Scientist: The target is a bacterial zinc-transporting ATPase, possibly just one domain of it: MTLRMFFCCLLFSGAVLAQQQSPEPPSRQAPEPALAPQPVVLRTDTIAVAGRCKHCKKRIEQTLRELEGVSQAEWDVASKRLVVTYDPERLNRRTIQERLAAVGHDTEEIPAPDDAYAKLPKCCRYRPQ

The starting minibinder is: DNYLRRLVKRLRRQIYEVKRHYRPGSKEQRRNIRLIIENLILLYQIVEKRGGGSREAKELLRMIREALREARKILQ

Colleague: All the structures and binding outcomes here are computed predictions, not measurements.

Scientist: The first variant is N32E+R50E. The binder's Asn32 rests against the target's Pro39. Its Arg50 touches the target's Gln72, hydrogen-bonds to the Ser71 backbone and sits near the like-charged Arg65. Is binding preserved, improved or reduced?

Colleague: Reduced, in the prediction, with no reliable placement on the target. Glutamate might seem a good partner for Arg65, but it can't donate arginine's hydrogen bond, and a charge beside Pro39 may be unwelcome. Either mutation could be responsible.

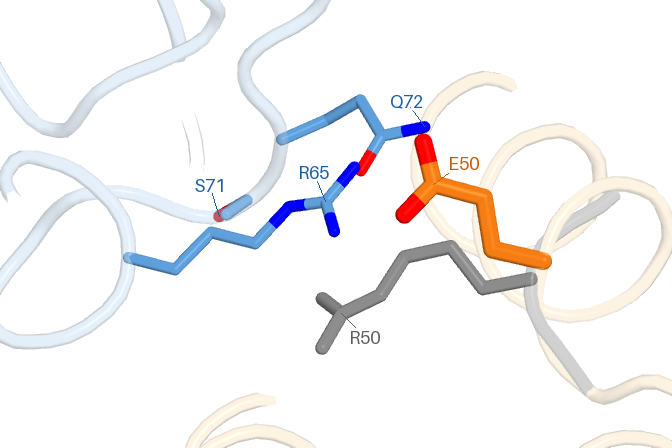
R50E overlaid on the earlier pose near Arg65, Ser71 and Gln72, with the old side chain gray, the new one orange and target residues blue. Throughout, dashed lines are the polar contacts of just the one model drawn; the discussion ignores those that don't recur across predictions.

Scientist: Leu11, in the binder's first helix, lies against the target's Val40. What happens if we go with L11R?

Colleague: Predicted binding gets weaker, and the model finds no convincing pose. Arginine probably brings a charge into a spot that suits a hydrophobic side chain.

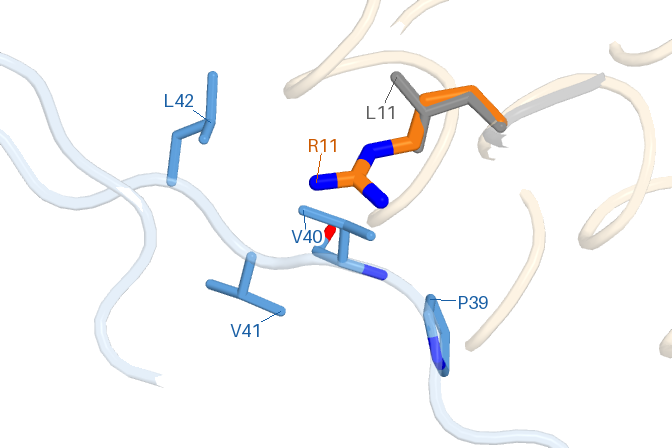
L11R overlaid on the earlier pose beside the target's Pro39 to Leu42.

Scientist: I only have budget for variants that improve binding. Does K49A qualify? Lys49, in the binder's second helix, forms a salt bridge with the target's Glu74.

Colleague: It doesn't; modelled binding goes down and the pose becomes uncertain. Alanine can't pair with Glu74, so that bridge likely helps anchor the helix.

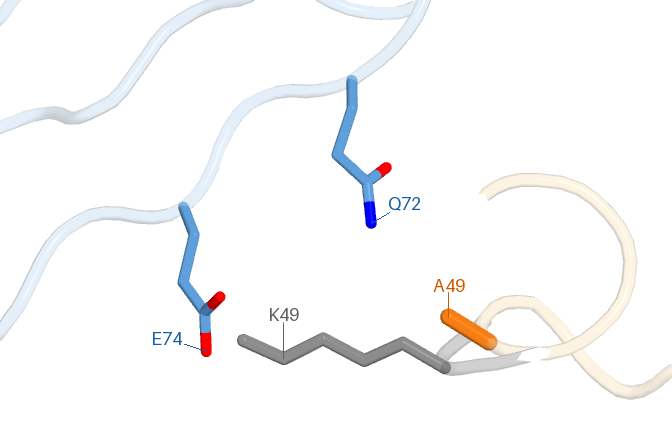
K49A with the target's Gln72 and Glu74.

Scientist: The binder's His21 touches the target's Ala36 and Pro37, and Arg50 is still by Arg65, Ser71 and Gln72. Does H21Y+R50Q cost us anything?

Colleague: No, it's predicted to gain binding and becomes the best design so far. Tyr21 extends the contact to the target's Leu35, though the binder's Tyr22 leaves Pro37. Gln50 only grazes Ser71. A larger ring on the loop could help, as could removing the repulsion with Arg65, but their shares can't be separated.

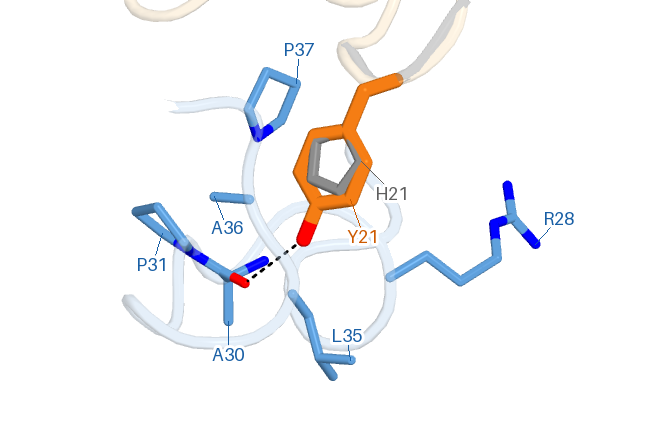
H21Y with target residues including Leu35, Ala36 and Pro37.

Scientist: Hypothetically, would adding R23N+N32W make that design worse or better? Arg23, in a binder loop, just brushes the target's Gln29, and Asn32 touches the target's Pro39.

Colleague: Much worse, by prediction, without a trustworthy pose. Tryptophan may be too bulky beside Pro39, although the loop mutation could also contribute.

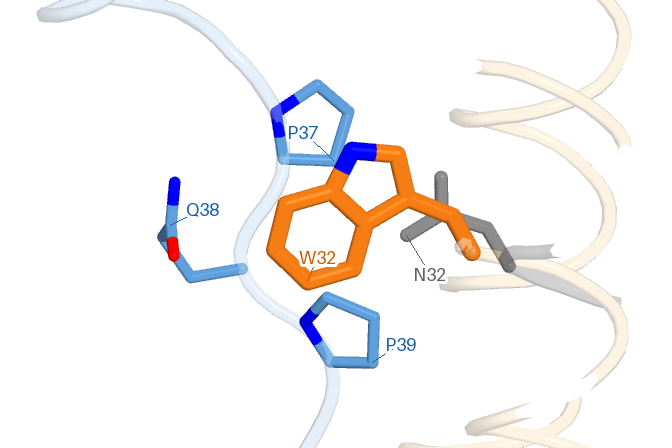
N32W beside the target's Pro37, Gln38 and Pro39.

Scientist: Would Y21H+L43I make the binder better? Its Tyr21 covers the target's Leu35, Ala36 and Pro37, and its Leu43 meets the target's Leu42.

Colleague: Probably not; it looks far worse, and the model can't settle on a pose. Histidine may give up tyrosine's extra reach, while isoleucine branches close to the backbone and may fit the helix less well.

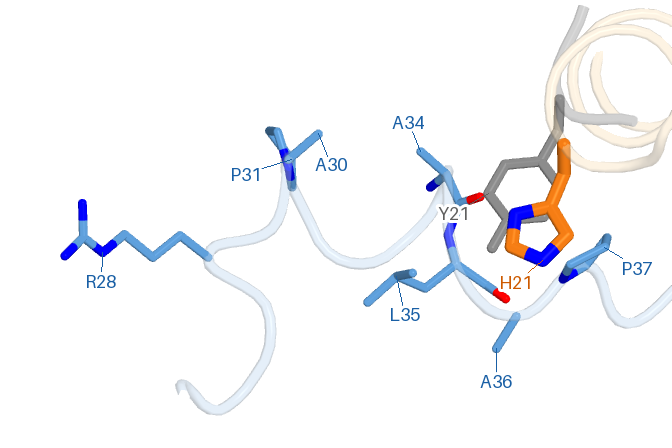
Y21H with target residues including Ala34 to Pro37.

Scientist: Back at the binder's Leu11, against the target's Val40: is binding preserved, improved or reduced following L11F?

Colleague: Improved, the model says, so we carry it forward. Phe11 still touches Val40. Meanwhile the binder's Asn39 loses its hydrogen bond to the Val40 backbone, and its Leu43 leaves the target's Leu42. The contacts don't explain the gain, though a broader hydrophobic side chain may fill the space better.

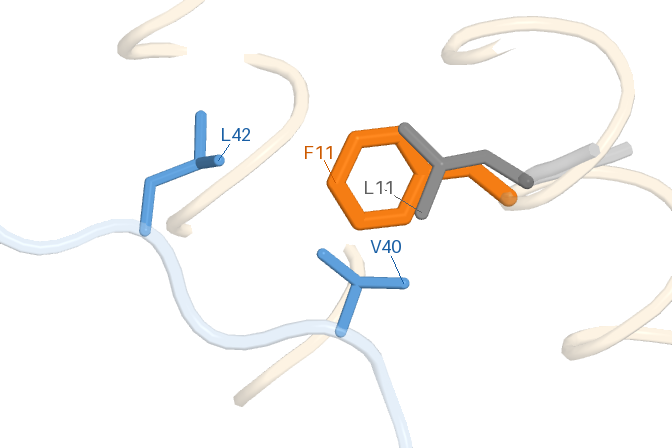
L11F with the target's Val40 and Leu42.

Scientist: In this design, the binder's Gln14 hydrogen-bonds to the target's Gln38 backbone and touches Pro39, while its Glu17 lies against Pro37. What happens with Q14N+E17A?

Colleague: Predicted binding improves greatly, making this the best design so far. Asn14 bonds to the backbones of both Gln38 and Val40, and nestles against Pro39 and Val40. Ala17 keeps the Pro37 contact. The shorter amide may fit the loop more closely, and alanine takes a charge away from a nonpolar proline. Both could matter.

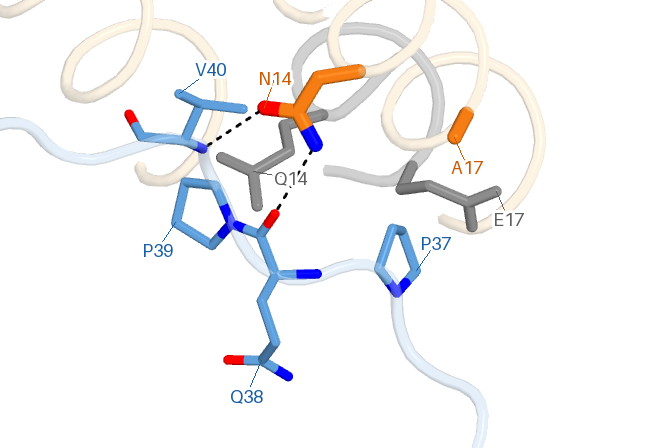
Q14N+E17A along the target's Pro37 to Val40.

Scientist: Does F11T+L35M earn a place in my budget? The binder's Phe11 contacts the target's Val40, and its Leu35 contacts Pro39 and Val41.

Colleague: It doesn't; computed binding drops sharply and the pose shifts. Thr11 now meets Val41, and Met35 keeps only Pro39. The binder's Tyr3 moves from the target's Val70 to Asp87 and Arg90, while its Leu4 and Arg10 lose Ser71 and Val40 respectively. Small, polar threonine may be unable to hold the original arrangement, though methionine may share the blame.

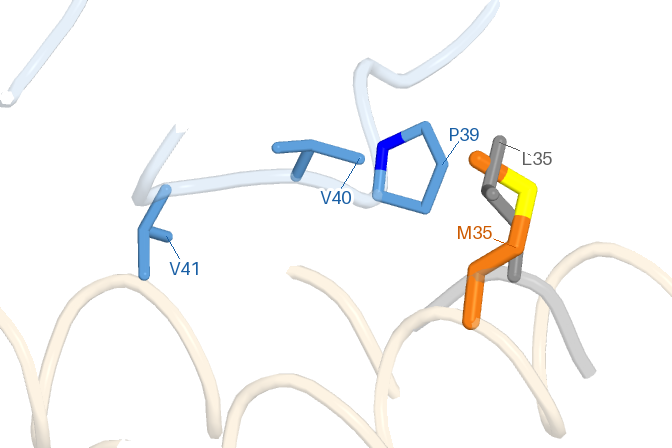
L35M with the target's Pro39, Val40 and Val41.

Scientist: Does A17L+K49N cost us anything? The binder's Ala17 touches the target's Pro37, and its Lys49 pairs with Glu74.

Colleague: Yes, a large predicted loss, with no dependable pose. Asparagine can't form the salt bridge, which fits the K49A result. Leucine might also crowd Pro37, but this pair can't establish that.

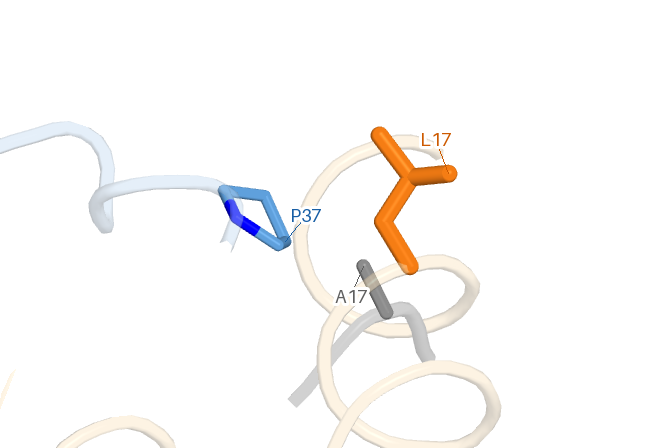
A17L beside the target's Pro37.

Scientist: Would V18N+Q50L make binding worse or better? The binder's Val18 sits against the target's Pro37, and its Gln50 now touches Gln72.

Colleague: Far worse in the model, which can't place the binder with confidence. Each mutation plausibly mismatches its surroundings: a polar amide against proline, and a hydrophobic leucine among polar residues.

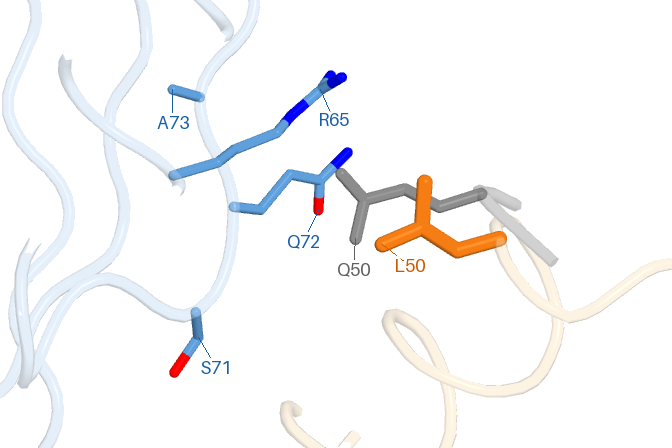
Q50L near the target's Arg65, Ser71, Gln72 and Ala73.

Scientist: Ile36, in the binder's second helix, presses against the target's Pro39. Would I36V make the binder better?

Colleague: Probably not; the prediction is much worse. Val36 makes no consistent target contact, and a new hydrogen bond from the binder's Tyr3 to the target's Gly69 backbone doesn't compensate. Valine is just one carbon smaller, which suggests that reaching Pro39 from here matters a great deal.

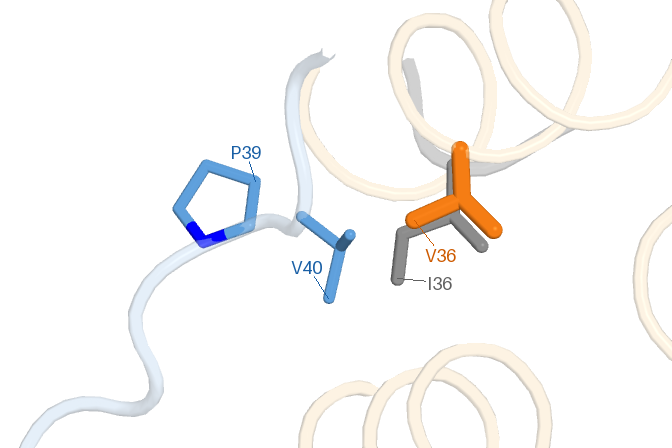
I36V with the target's Pro39 and Val40.

Scientist: The binder's Tyr21 lies along the target's Leu35 to Pro37 and here also hydrogen-bonds to the Glu32 backbone. The binder's Leu35 touches Pro39 and Val41. How does binding fare following Y21R+L35R?

Colleague: It's predicted to be greatly reduced, and no clear pose emerges. Both mutations put a charge against mostly nonpolar target residues, which probably suits them poorly.

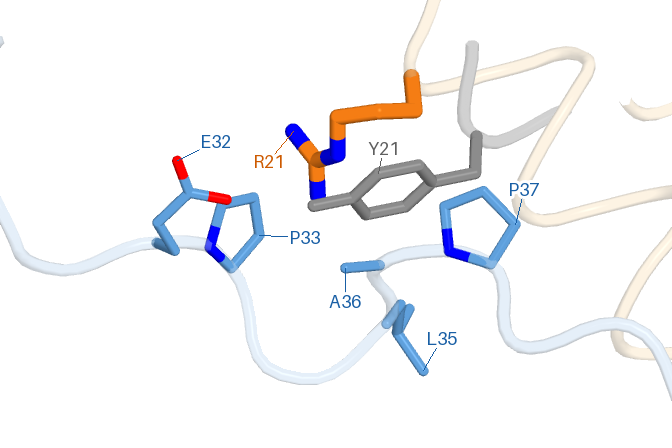
Y21R with target residues including Glu32, Leu35, Ala36 and Pro37.

Scientist: What happens with N14D+L42D? The binder's Asn14 bonds to the target's Gln38 and Val40 backbones, and its Leu42 touches the target's own Leu42.

Colleague: Modelled binding gets much weaker, in a different pose. Asp14 only skims the target's Val40 to Leu42, and Asp42 hardly reaches Thr44. Aspartate resembles asparagine in shape but can't donate hydrogen bonds to backbone carbonyls, and at position 42 it replaces a hydrophobic contact with a charge. Either could dislodge the binder.

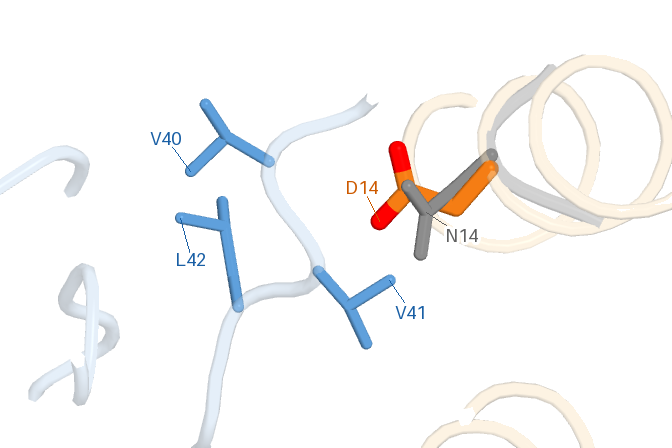
N14D with the target's Val40, Val41 and Leu42.

Scientist: Does V18I+L35I qualify for the budget? The binder's Val18 touches the target's Pro37, and its Leu35 touches Pro39 and Val41.

Colleague: It qualifies; predicted binding goes up, so this becomes the best design so far. Ile18 spans Pro37 and Pro39, while Ile35 keeps Pro39 but loses Val41. The longer reach at position 18 is a plausible reason, though neither mutation appears alone.

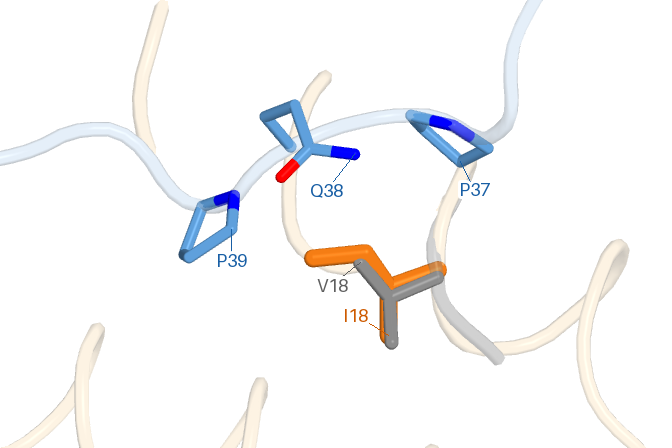
V18I beside the target's Pro37, Gln38 and Pro39.

Scientist: Does F11M+N14Q cost us anything? The binder's Phe11 touches the target's Val40, and its Asn14 lies against Pro39 and Val40, bonding to the Gln38 and Val40 backbones.

Colleague: Yes, predicted binding falls steeply. Met11 still touches Val40, and Gln14 keeps the hydrogen bonds but no longer packs against Val40. The binder's Ile18 loses Pro39, its Leu7 gains Val40, and its Asn39 trades Val41 for contacts with Val40 and the target's Leu42. With so much retained, the contacts hardly explain so large a drop; longer, more flexible side chains may fit less snugly.

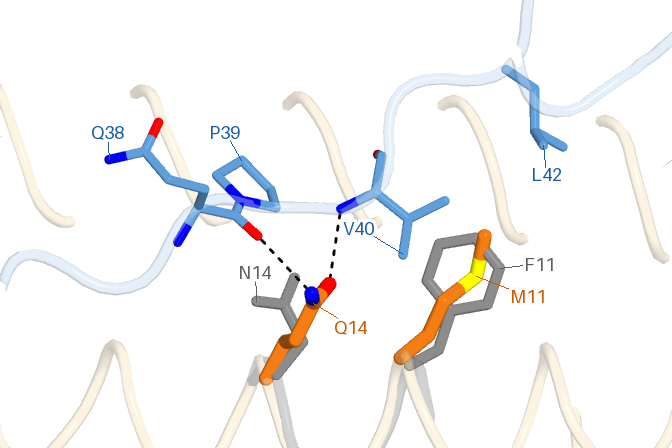
F11M+N14Q with the target's Gln38, Pro39, Val40 and Leu42.

Scientist: Which design comes out best overall?

Colleague: The one carrying L11F+Q14N+E17A+V18I+H21Y+L35I+R50Q. It's predicted to bind far better than the start, with a confidently modelled interface. Its sequence is: DNYLRRLVKRFRRNIYAIKRYYRPGSKEQRRNIRIIIENLILLYQIVEKQGGGSREAKELLRMIREALREARKILQ

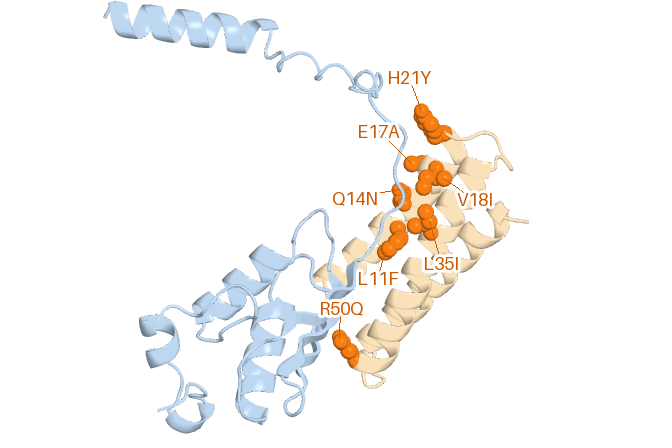
The final complex, with the target pale blue, the binder pale orange and side chains that differ from the start as orange spheres.

Scientist: So what does this target want from a binder?

Colleague: The predictions favor a close, mostly nonpolar fit along the target's stretch from Ala36 to Leu42. On the binder, that means phenylalanine at 11 against Val40, and an isoleucine at 36 long enough to reach Pro39. Each has support from a single mutation.

Paired mutations suggest a short amide at 14 to bond with the target's backbone, alanine at 17, isoleucine at 18 and tyrosine at 21 around Pro37, and isoleucine at 35 beside Pro39.

Elsewhere, the predictions favor keeping the binder's Lys49 paired with the target's Glu74, and a neutral, polar Gln50 by Gln72. The binder's Arg6 and Arg10 also form modelled salt bridges, with Glu68 and with Asp87 and Glu89 respectively, but no variant tests them.

The changes to avoid, on these predictions, are putting charges against the proline- and valine-rich loop, shortening Ile36 and removing Lys49's charge. Replacing Asn32 with glutamate or tryptophan also looks risky, though that evidence comes only from pairs.